A tryptophan, set on a helix beside a tyrosine and two lysines, was the most distinctive residue of this site on the DUF3240 domain-containing protein from Hyphomicrobiales. The binder was a nanobody of 125 residues.

Target sequence, possibly a single domain of the protein: MQIVEVFLPLDTGSGIPIEPEIIEGIVGGLADRFGGATAFTRAPADGLWKQGATMQKDRILIIEVMVSELDQGWWKKYRTKLEREFEQDEVLIRVTSCRTI

Starting nanobody: QVQLQESGGGLVQAGGSLRLSCTTSGFLLDFDAMSWFRQAPGEEREFVGAIDLTEYSTDYADSVKGRFTISRDNAKNTFYLQMNSLKTEDTAVYYCAASQNDDVTLGDEGDYDYWGQGTQVTVSS

Computed backbone of the complex, before any changes:
């Protein structure tokens, strides 16, 4: 089993907020394809620096999917679609090996 | 089940413009390609234009290049065909199509999984 994590900004590269329908579509599409998806916003960590305004630039949506087999070709193509949609030079997709009990 | 629905067809004079819309129940980023085809009475269905969402490229039939433009609005799950400088030869039923498969040949109607019901475009002289 592998955990695939997609890291998306909550605003475009130009600072425009991402339409909720886009987020819902991404989560729904991944859930349909892989049998489930979890989305959550990375909150500022406990003990975060007291400069709250800086933290707003670091708001990140993480979409998590578990897969039995990793199709690297499909995920690379999907990353390209996300980069264009979010006007990002690079979208981070992290893969972590795991076991379920 | 993914469903496609065309709209925006109608009667227009030659030299005029018309924009077709294709609304999908699926999310546009889940498709690998979106395409427009058309069929005139007594003719075989022919390719009009497509966008390859994996390579971010567009392709058009020679007969429409420079006159037709494909675009999309992912938040609205809508795919568009802007038709300018219309000719009587453009009269046809226009269909939108979509594929969720890798490596679609854009002009090959057999590579598309989902089809709309079509919308009539009539260009009068």
């Amino acid at each position: 089993m592998q955990i695939v994590e997609v890291f998306l900004p909550l605003d475009t590269g130009s600072g425009i907020p991402i339409e909720p329908e886009i987020i819902e579509g991404i989560v729904g599409g991944l859930a349909d394809r892989f049998g489930g998806a979890t989305a959550f916003t990375r909150a500022p960590a406990d003990g975060l620096w007291k400069q709250g305004a800086t933290m707003q630039k670091d708001r990140i949506l993480i979409i998590e999917v578990m897969v039995s087999e990793l199709d690297q070709g499909w995920w690379k193509k999907y990353r390209t679609k996300l980069e264009r949609e979010f006007e990002q030079d690079e979208v981070l997709i992290r893969v972590t090996s795991c076991r379920t009990i | 089940q993914v469903q496609l629905q065309e709209s925006g067809g109608g009667l227009v004079q030659a030299g005029g413009s018309l924009r077709l819309s294709c609304t999908t129940s699926g999310f546009l980023l889940d498709f690998d390609a979106m395409s427009w085809f058309r069929q005139a009475p007594g003719e075989e269905r022919e390719f009009v234009g497509a966008i390859d969402l994996t390579e971010y490229s567009t392709d058009y039939a020679d007969s429409v290049k420079g006159r037709f433009t494909i675009s999309r609005d992912n938040a609205k799950n809508t795919f568009y065909l802007q038709m300018n400088s219309l000719k009587t030869e453009d009269t046809a039923v226009y269909y939108c199509a979509a594929s969720q498969n890798d490596d679609v040949t854009l002009g090959d109607e057999g590579d598309y999984d989902y089809w709309g019901q079509g919308t009539q475009v009539t260009v009068s002289s």

All structures and binding effects here came from computational prediction, and none from laboratory measurement. Residues are numbered sequentially along each chain, not by an antibody scheme, and every mutation was in the binder. The starting design, which the model could not place reliably on the target, was the first running best.

## Candidate 1: F27E and Y56D

Per the model, F27E with Y56D probably lowered affinity for the target. Both mutations traded an aromatic ring for a carboxylate, in CDR1 and CDR2 respectively. Neither design had a dependable pose, so contacts could not explain the loss, and the start remained the running best.

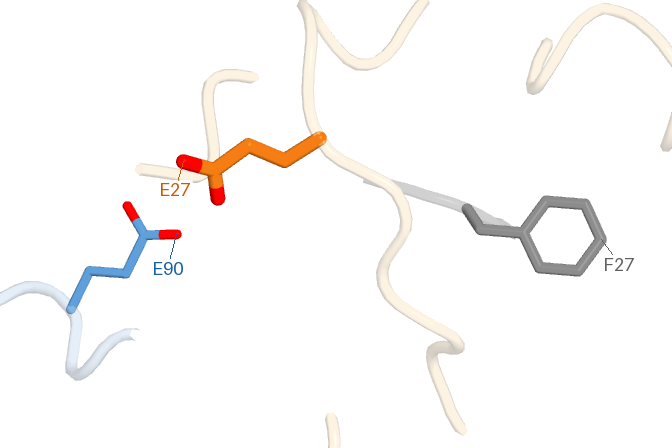
F27E near target Glu90, with the old binder laid onto the new pose, the old side chain gray, the new one orange and the target blue. Only one of the repeated predictions is pictured each time, with dashes for its possible hydrogen bonds; the text follows the consensus of the predictions, so the two can differ.

## Candidate 2: D30L and T54Q

The variant with D30L and T54Q was expected to bind more weakly than the running best. It replaced a CDR1 acid with a branched hydrophobic residue and lengthened a polar side chain in CDR2. Its placement stayed uncertain, leaving no basis for blaming either mutation, and both were dropped.

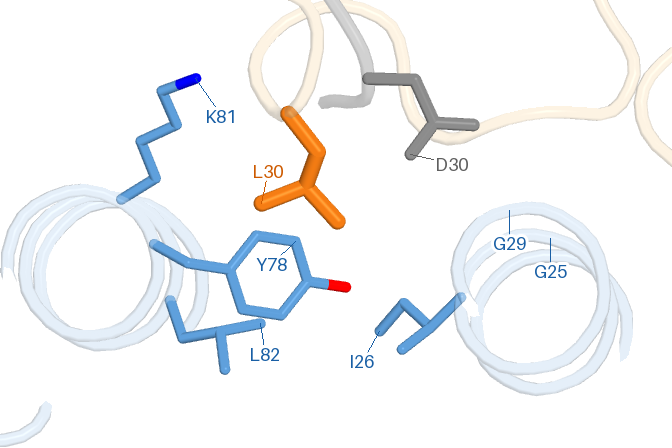
D30L with target Gly25, Ile26, Gly29, Tyr78, Lys81 and Leu82.

## Candidate 3: D30N and Y56G

Once D30N and Y56G were made, the predicted interaction stayed about as strong as in the running best. The binder could now be placed, but its neutral Asn30 only grazed target Gly29 and Lys81, and its Gly56 scarcely reached target Arg84. Such glancing contacts presumably added little, and the pair was not kept.

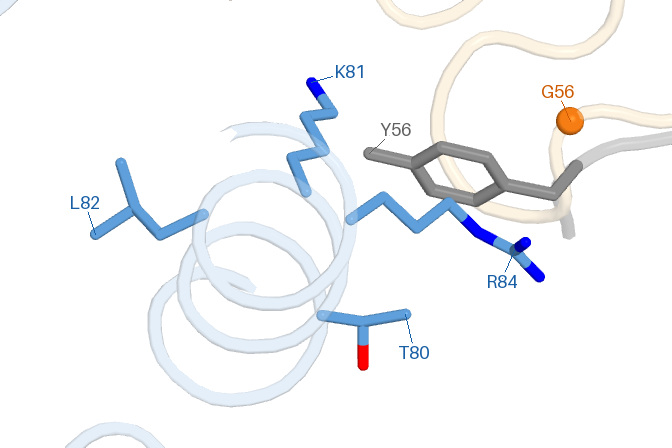
Y56G with target Thr80, Lys81, Leu82 and Arg84.

## Candidate 4: G26Q and D32N

Carrying G26Q and D32N, the binder improved on the running best in predicted binding. In a pose that was now credible, binder Asn32 hydrogen-bonded to target Lys81, while binder Gln26 made no lasting contact.

An amide can accept a hydrogen bond from lysine and is less costly to strip of water than a carboxylate. That made D32N a plausible cause, although neither mutation was tested alone. Both were carried forward.

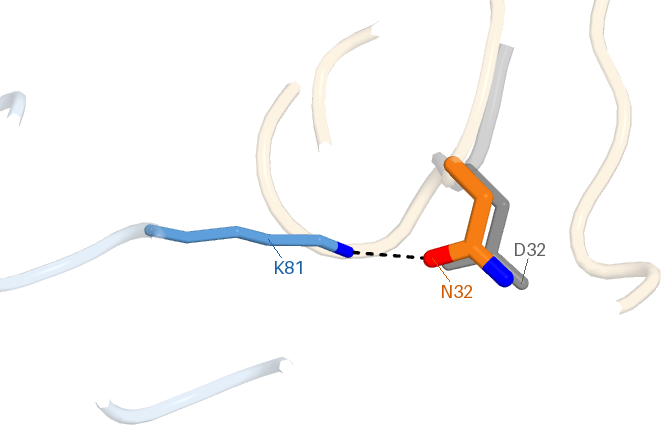
D32N with target Lys81.

## Candidate 5: F31K and E55Q

For F31K with E55Q, the computed result was weaker binding to the target. Binder Phe31 had made a backbone hydrogen bond to target Lys81, and binder Glu55 had brushed target Arg84; afterwards, no reliable pose remained. Adding a positive charge and removing a negative one may have suited this basic helix poorly. The pair was rejected.

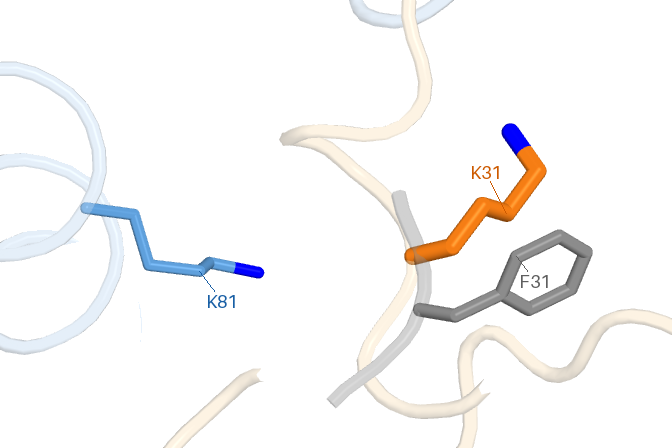
F31K with target Lys81.

## Candidate 6: D30R

With D30R, the modelled association with the target seemed to deteriorate. Binder Asp30 had lain just within reach of target Gly29 and Lys81, whereas the arginine variant could not be docked with confidence. A bulky cation may have been repelled by target Lys81, and the running best stood.

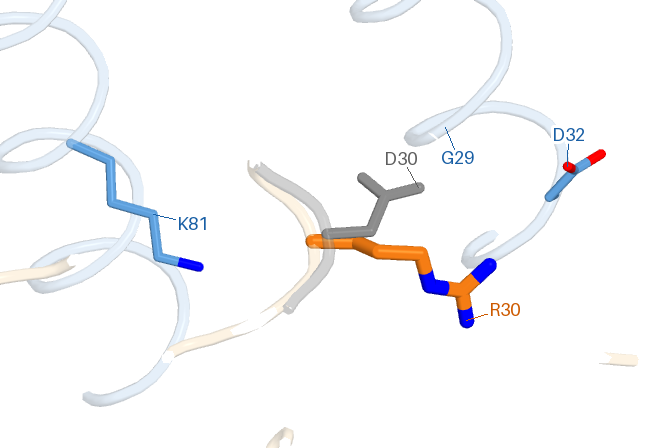
D30R with target Gly29, Asp32 and Lys81.

## Candidate 7: T54P

Per the model, T54P probably left affinity about unchanged. Binder Thr54 had rested against target Lys77, while proline leaned on target Lys81 and made a backbone hydrogen bond to target Arg84. The exchange appeared to be an even trade along the same helix, so threonine stayed.

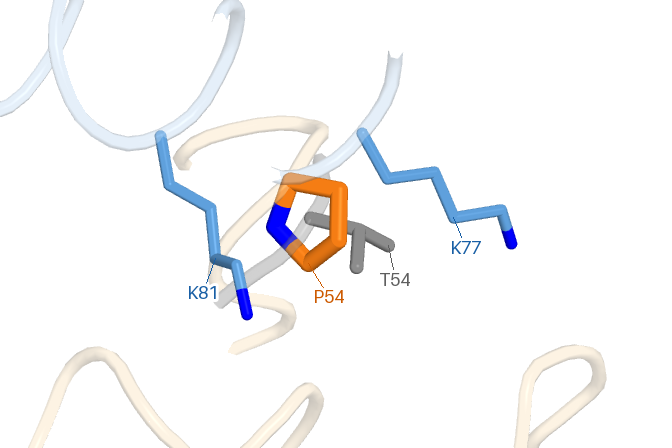
T54P with target Lys77 and Lys81.

## Candidate 8: D30M

The D30M variant was predicted to bind far more strongly than the running best. Where binder Asp30 had only skimmed target Gly29 and Lys81, methionine nestled against target Gly29, Arg33, Trp74 and Tyr78.

Glycine leaves room on a helix surface, and aromatic rings and the stem of an arginine can form a largely nonpolar wall around it. A flexible, unbranched thioether probably fitted this space in a way that aspartate, asparagine and arginine could not. Leucine's earlier loss hinted that shape mattered too, though T54Q clouded that comparison. D30M joined the running best.

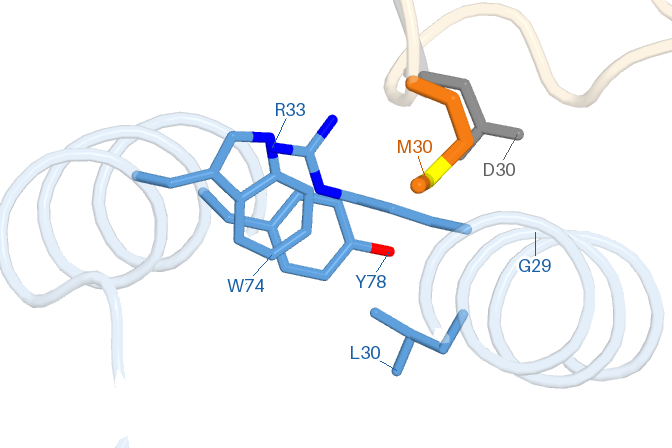
D30M with target Gly29, Leu30, Arg33, Trp74 and Tyr78.

## Candidate 9: Y56S and G110S

Once Y56S and G110S were made, the computed interaction was strengthened. Binder Tyr56 had lain against target Arg84, which serine hardly reached, and position 110 in CDR3 had no steady contact before or after.

The gains appeared elsewhere: binder Glu55 formed a salt bridge with target Arg84, binder Thr54 met target Thr80, and binder Asp102 made a backbone hydrogen bond to target Lys77. Binder Arg72 lost its salt bridge with target Glu85. Removing the ring may have let CDR2 settle differently, but the mutations were not separated. Both were retained.

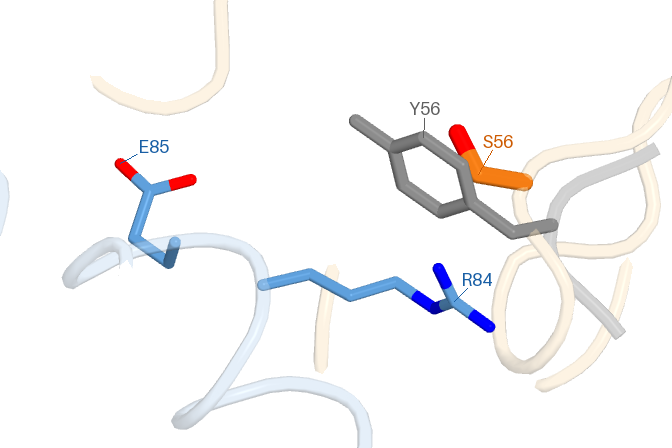
Y56S with target Arg84 and Glu85.

## Candidate 10: L53I

Carrying L53I, the binder surpassed the running best in modelled binding. Binder Leu53 had made only marginal contact with target Lys81, whereas isoleucine sat against it. Moving the branch closer to the backbone probably brought nonpolar surface alongside the lysine's methylene chain. This became the running best.

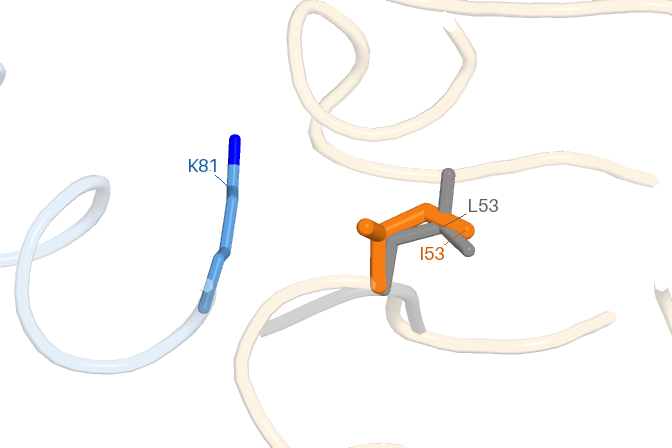
L53I with target Lys81.

## Candidate 11: N32Q

For N32Q, computed binding was essentially unaltered. The longer amide kept the hydrogen bond to target Lys81, which may explain the tolerance. Binder Leu29 lost its packing against target Glu85, and binder Asp102 approached the like-charged target Asp71, without evident net cost. The binder kept Asn32.

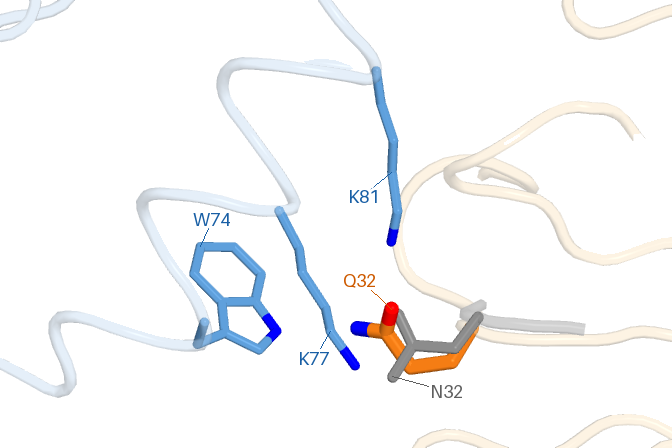
N32Q with target Trp74, Lys77 and Lys81.

## Candidate 12: F27W and D102Q

With F27W and D102Q, the predicted association seemed to deteriorate sharply. Binder Phe27 had covered target Ile22, Gly25 and Ile26, and binder Asp102 had made its backbone hydrogen bond to target Lys77. The variant had no trustworthy pose. An indole may have been too large for the patch that held the phenyl ring, though losing an acid near a lysine could also have mattered. Neither mutation was kept.

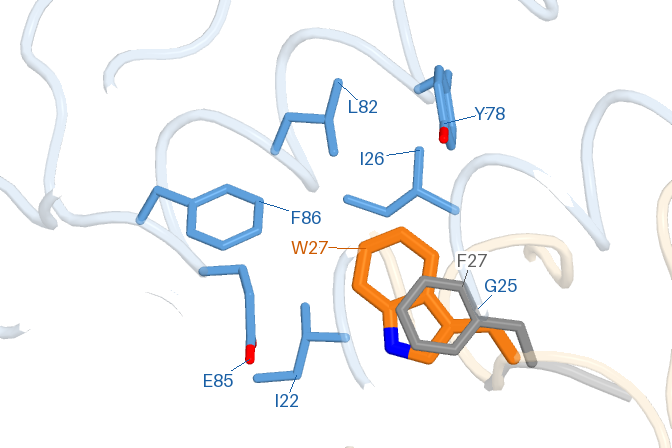
F27W with target Ile22, Gly25, Ile26, Tyr78, Leu82, Glu85 and Phe86.

## Candidate 13: M30L and S56R

Per the model, M30L with S56R probably lowered affinity by a large margin. Binder Leu30 still met target Gly29, Trp74 and Tyr78 but lacked methionine's contact with target Arg33, and binder Leu29 stopped packing against target Lys81.

Binder Arg56 engaged target Arg84 more fully than serine had, lying along it and hydrogen-bonding to its backbone. Both it and binder Arg72 also formed salt bridges with target Glu85. These gains may have been worth less than a good fit in CDR1, but arginine could itself have done harm. The pair was discarded.

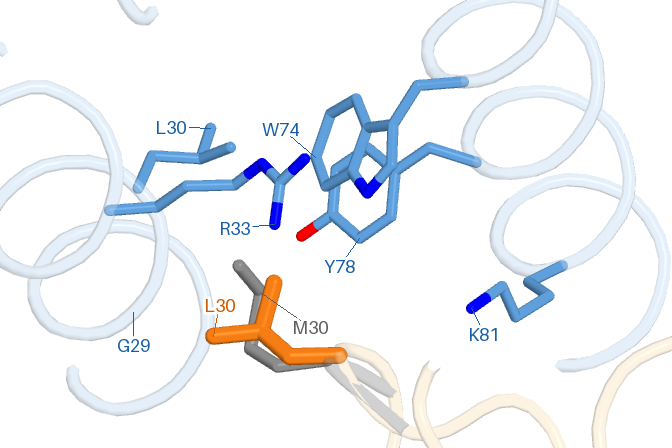
M30L with target Gly29, Leu30, Arg33, Trp74, Tyr78 and Lys81.

## Candidate 14: L29H and I53V

The variant with L29H and I53V was expected to bind much more weakly than the running best. Binder Leu29 had rested on target Lys81 and Glu85, with a backbone hydrogen bond to the lysine. Histidine preserved the lysine contacts, reached target Tyr78 and hydrogen-bonded to the glutamate, while binder Val53 met target Lys81 as isoleucine had.

Binder Met30 gained contact with target Leu30, and binder Asp102 met target Gly73 but neared the acidic target Asp71. The contacts did not account for so large a loss, though burying a polar ring or shortening a hydrophobic side chain might have contributed. Both mutations were dropped.

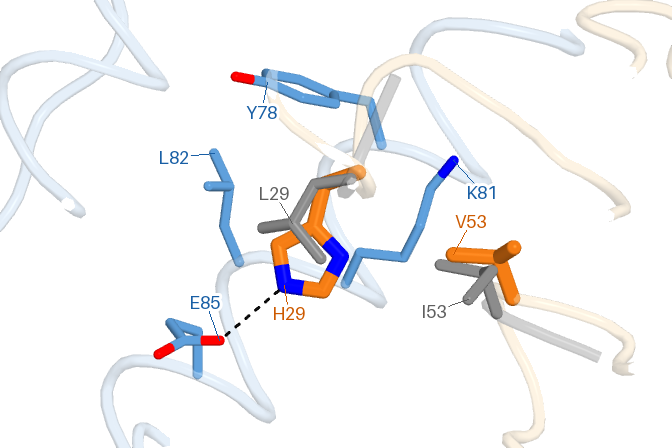
L29H and I53V with target Tyr78, Lys81, Leu82 and Glu85.

## Candidate 15: S56D

Once S56D was made, the modelled interaction was preserved at about the level of the running best. Like serine, aspartate only grazed target Arg84, and no salt bridge formed. Opposite charge alone apparently offered little at this edge of the interface, so serine remained.

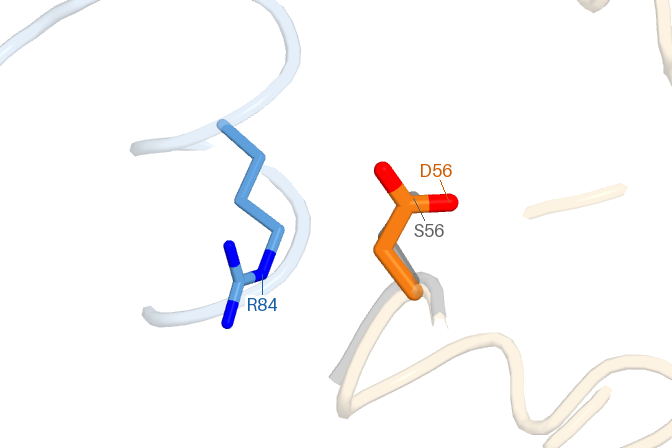
S56D with target Arg84.

## Candidate 16: T54Y and D102N

Carrying T54Y and D102N, the binder was impaired in predicted binding relative to the running best. Tyrosine kept threonine's contacts with target Lys77, Thr80 and Arg84. Binder Asn102 retained the backbone hydrogen bond to target Lys77, settled against target Gly73 and Trp74, and hydrogen-bonded to target Asp71 and the Trp74 backbone. Binder Met30 also reached target Leu30.

However, binder Glu55 lost its salt bridge with target Arg84, and binder Ala75 parted from target Ile22. Those losses may have outweighed the gains, with either mutation responsible. The pair was not adopted.

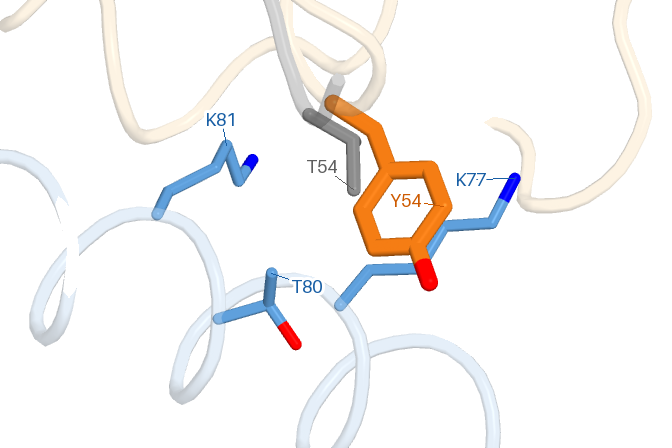
T54Y with target Lys77, Thr80 and Lys81.

## The resulting design

Candidate 10 was the best overall, carrying G26Q, D30M, D32N, L53I, Y56S and G110S. It had a confidently modelled interface and was predicted to bind far better than the start.

Final sequence: QVQLQESGGGLVQAGGSLRLSCTTSQFLLMFNAMSWFRQAPGEEREFVGAIDITESSTDYADSVKGRFTISRDNAKNTFYLQMNSLKTEDTAVYYCAASQNDDVTLGDESDYDYWGQGTQVTVSS

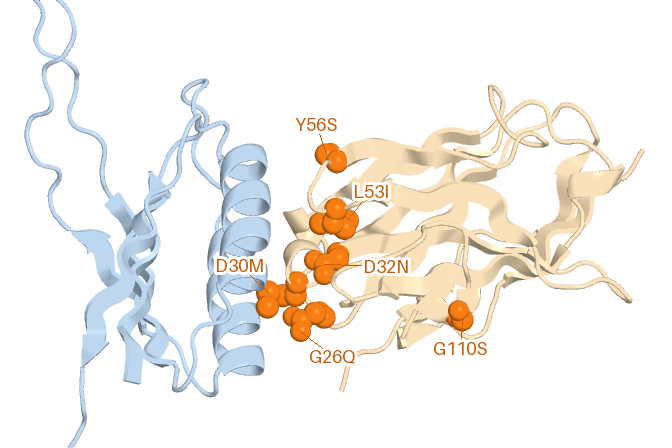
The final complex, with the target pale blue, the binder pale orange and side chains differing from the start as orange spheres.

## What the predictions favored

The predictions favored a largely hydrophobic CDR1 laid across the target's helices. The clearest preference was for methionine at binder position 30, against target Gly29, Arg33, Trp74 and Tyr78, with binder Phe27 covering target Ile22, Gly25 and Ile26. Target Lys81 was the hub: binder Leu29 and Ile53 supplied aliphatic packing, binder positions 29 and 31 made backbone hydrogen bonds, and either amide served at position 32.

Around this core, the favored binder placed Thr54 against target Lys77 and Thr80, paired an acidic Glu55 with target Arg84, and kept position 56 small. Binder Asp102 held target Lys77 through a backbone hydrogen bond, while framework Asn74 and Ala75 met target Glu85 and Ile22, respectively.

The predictions argued against a charged residue at binder position 30 and, more tentatively, against added positive charge facing the basic helix. F27W, L29H, M30L, I53V and T54Y also warranted caution, though each lost only as part of a pair. Extra hydrogen bonds and salt bridges were a poor guide by themselves, as the mutations that improved predicted binding alone both added close nonpolar packing.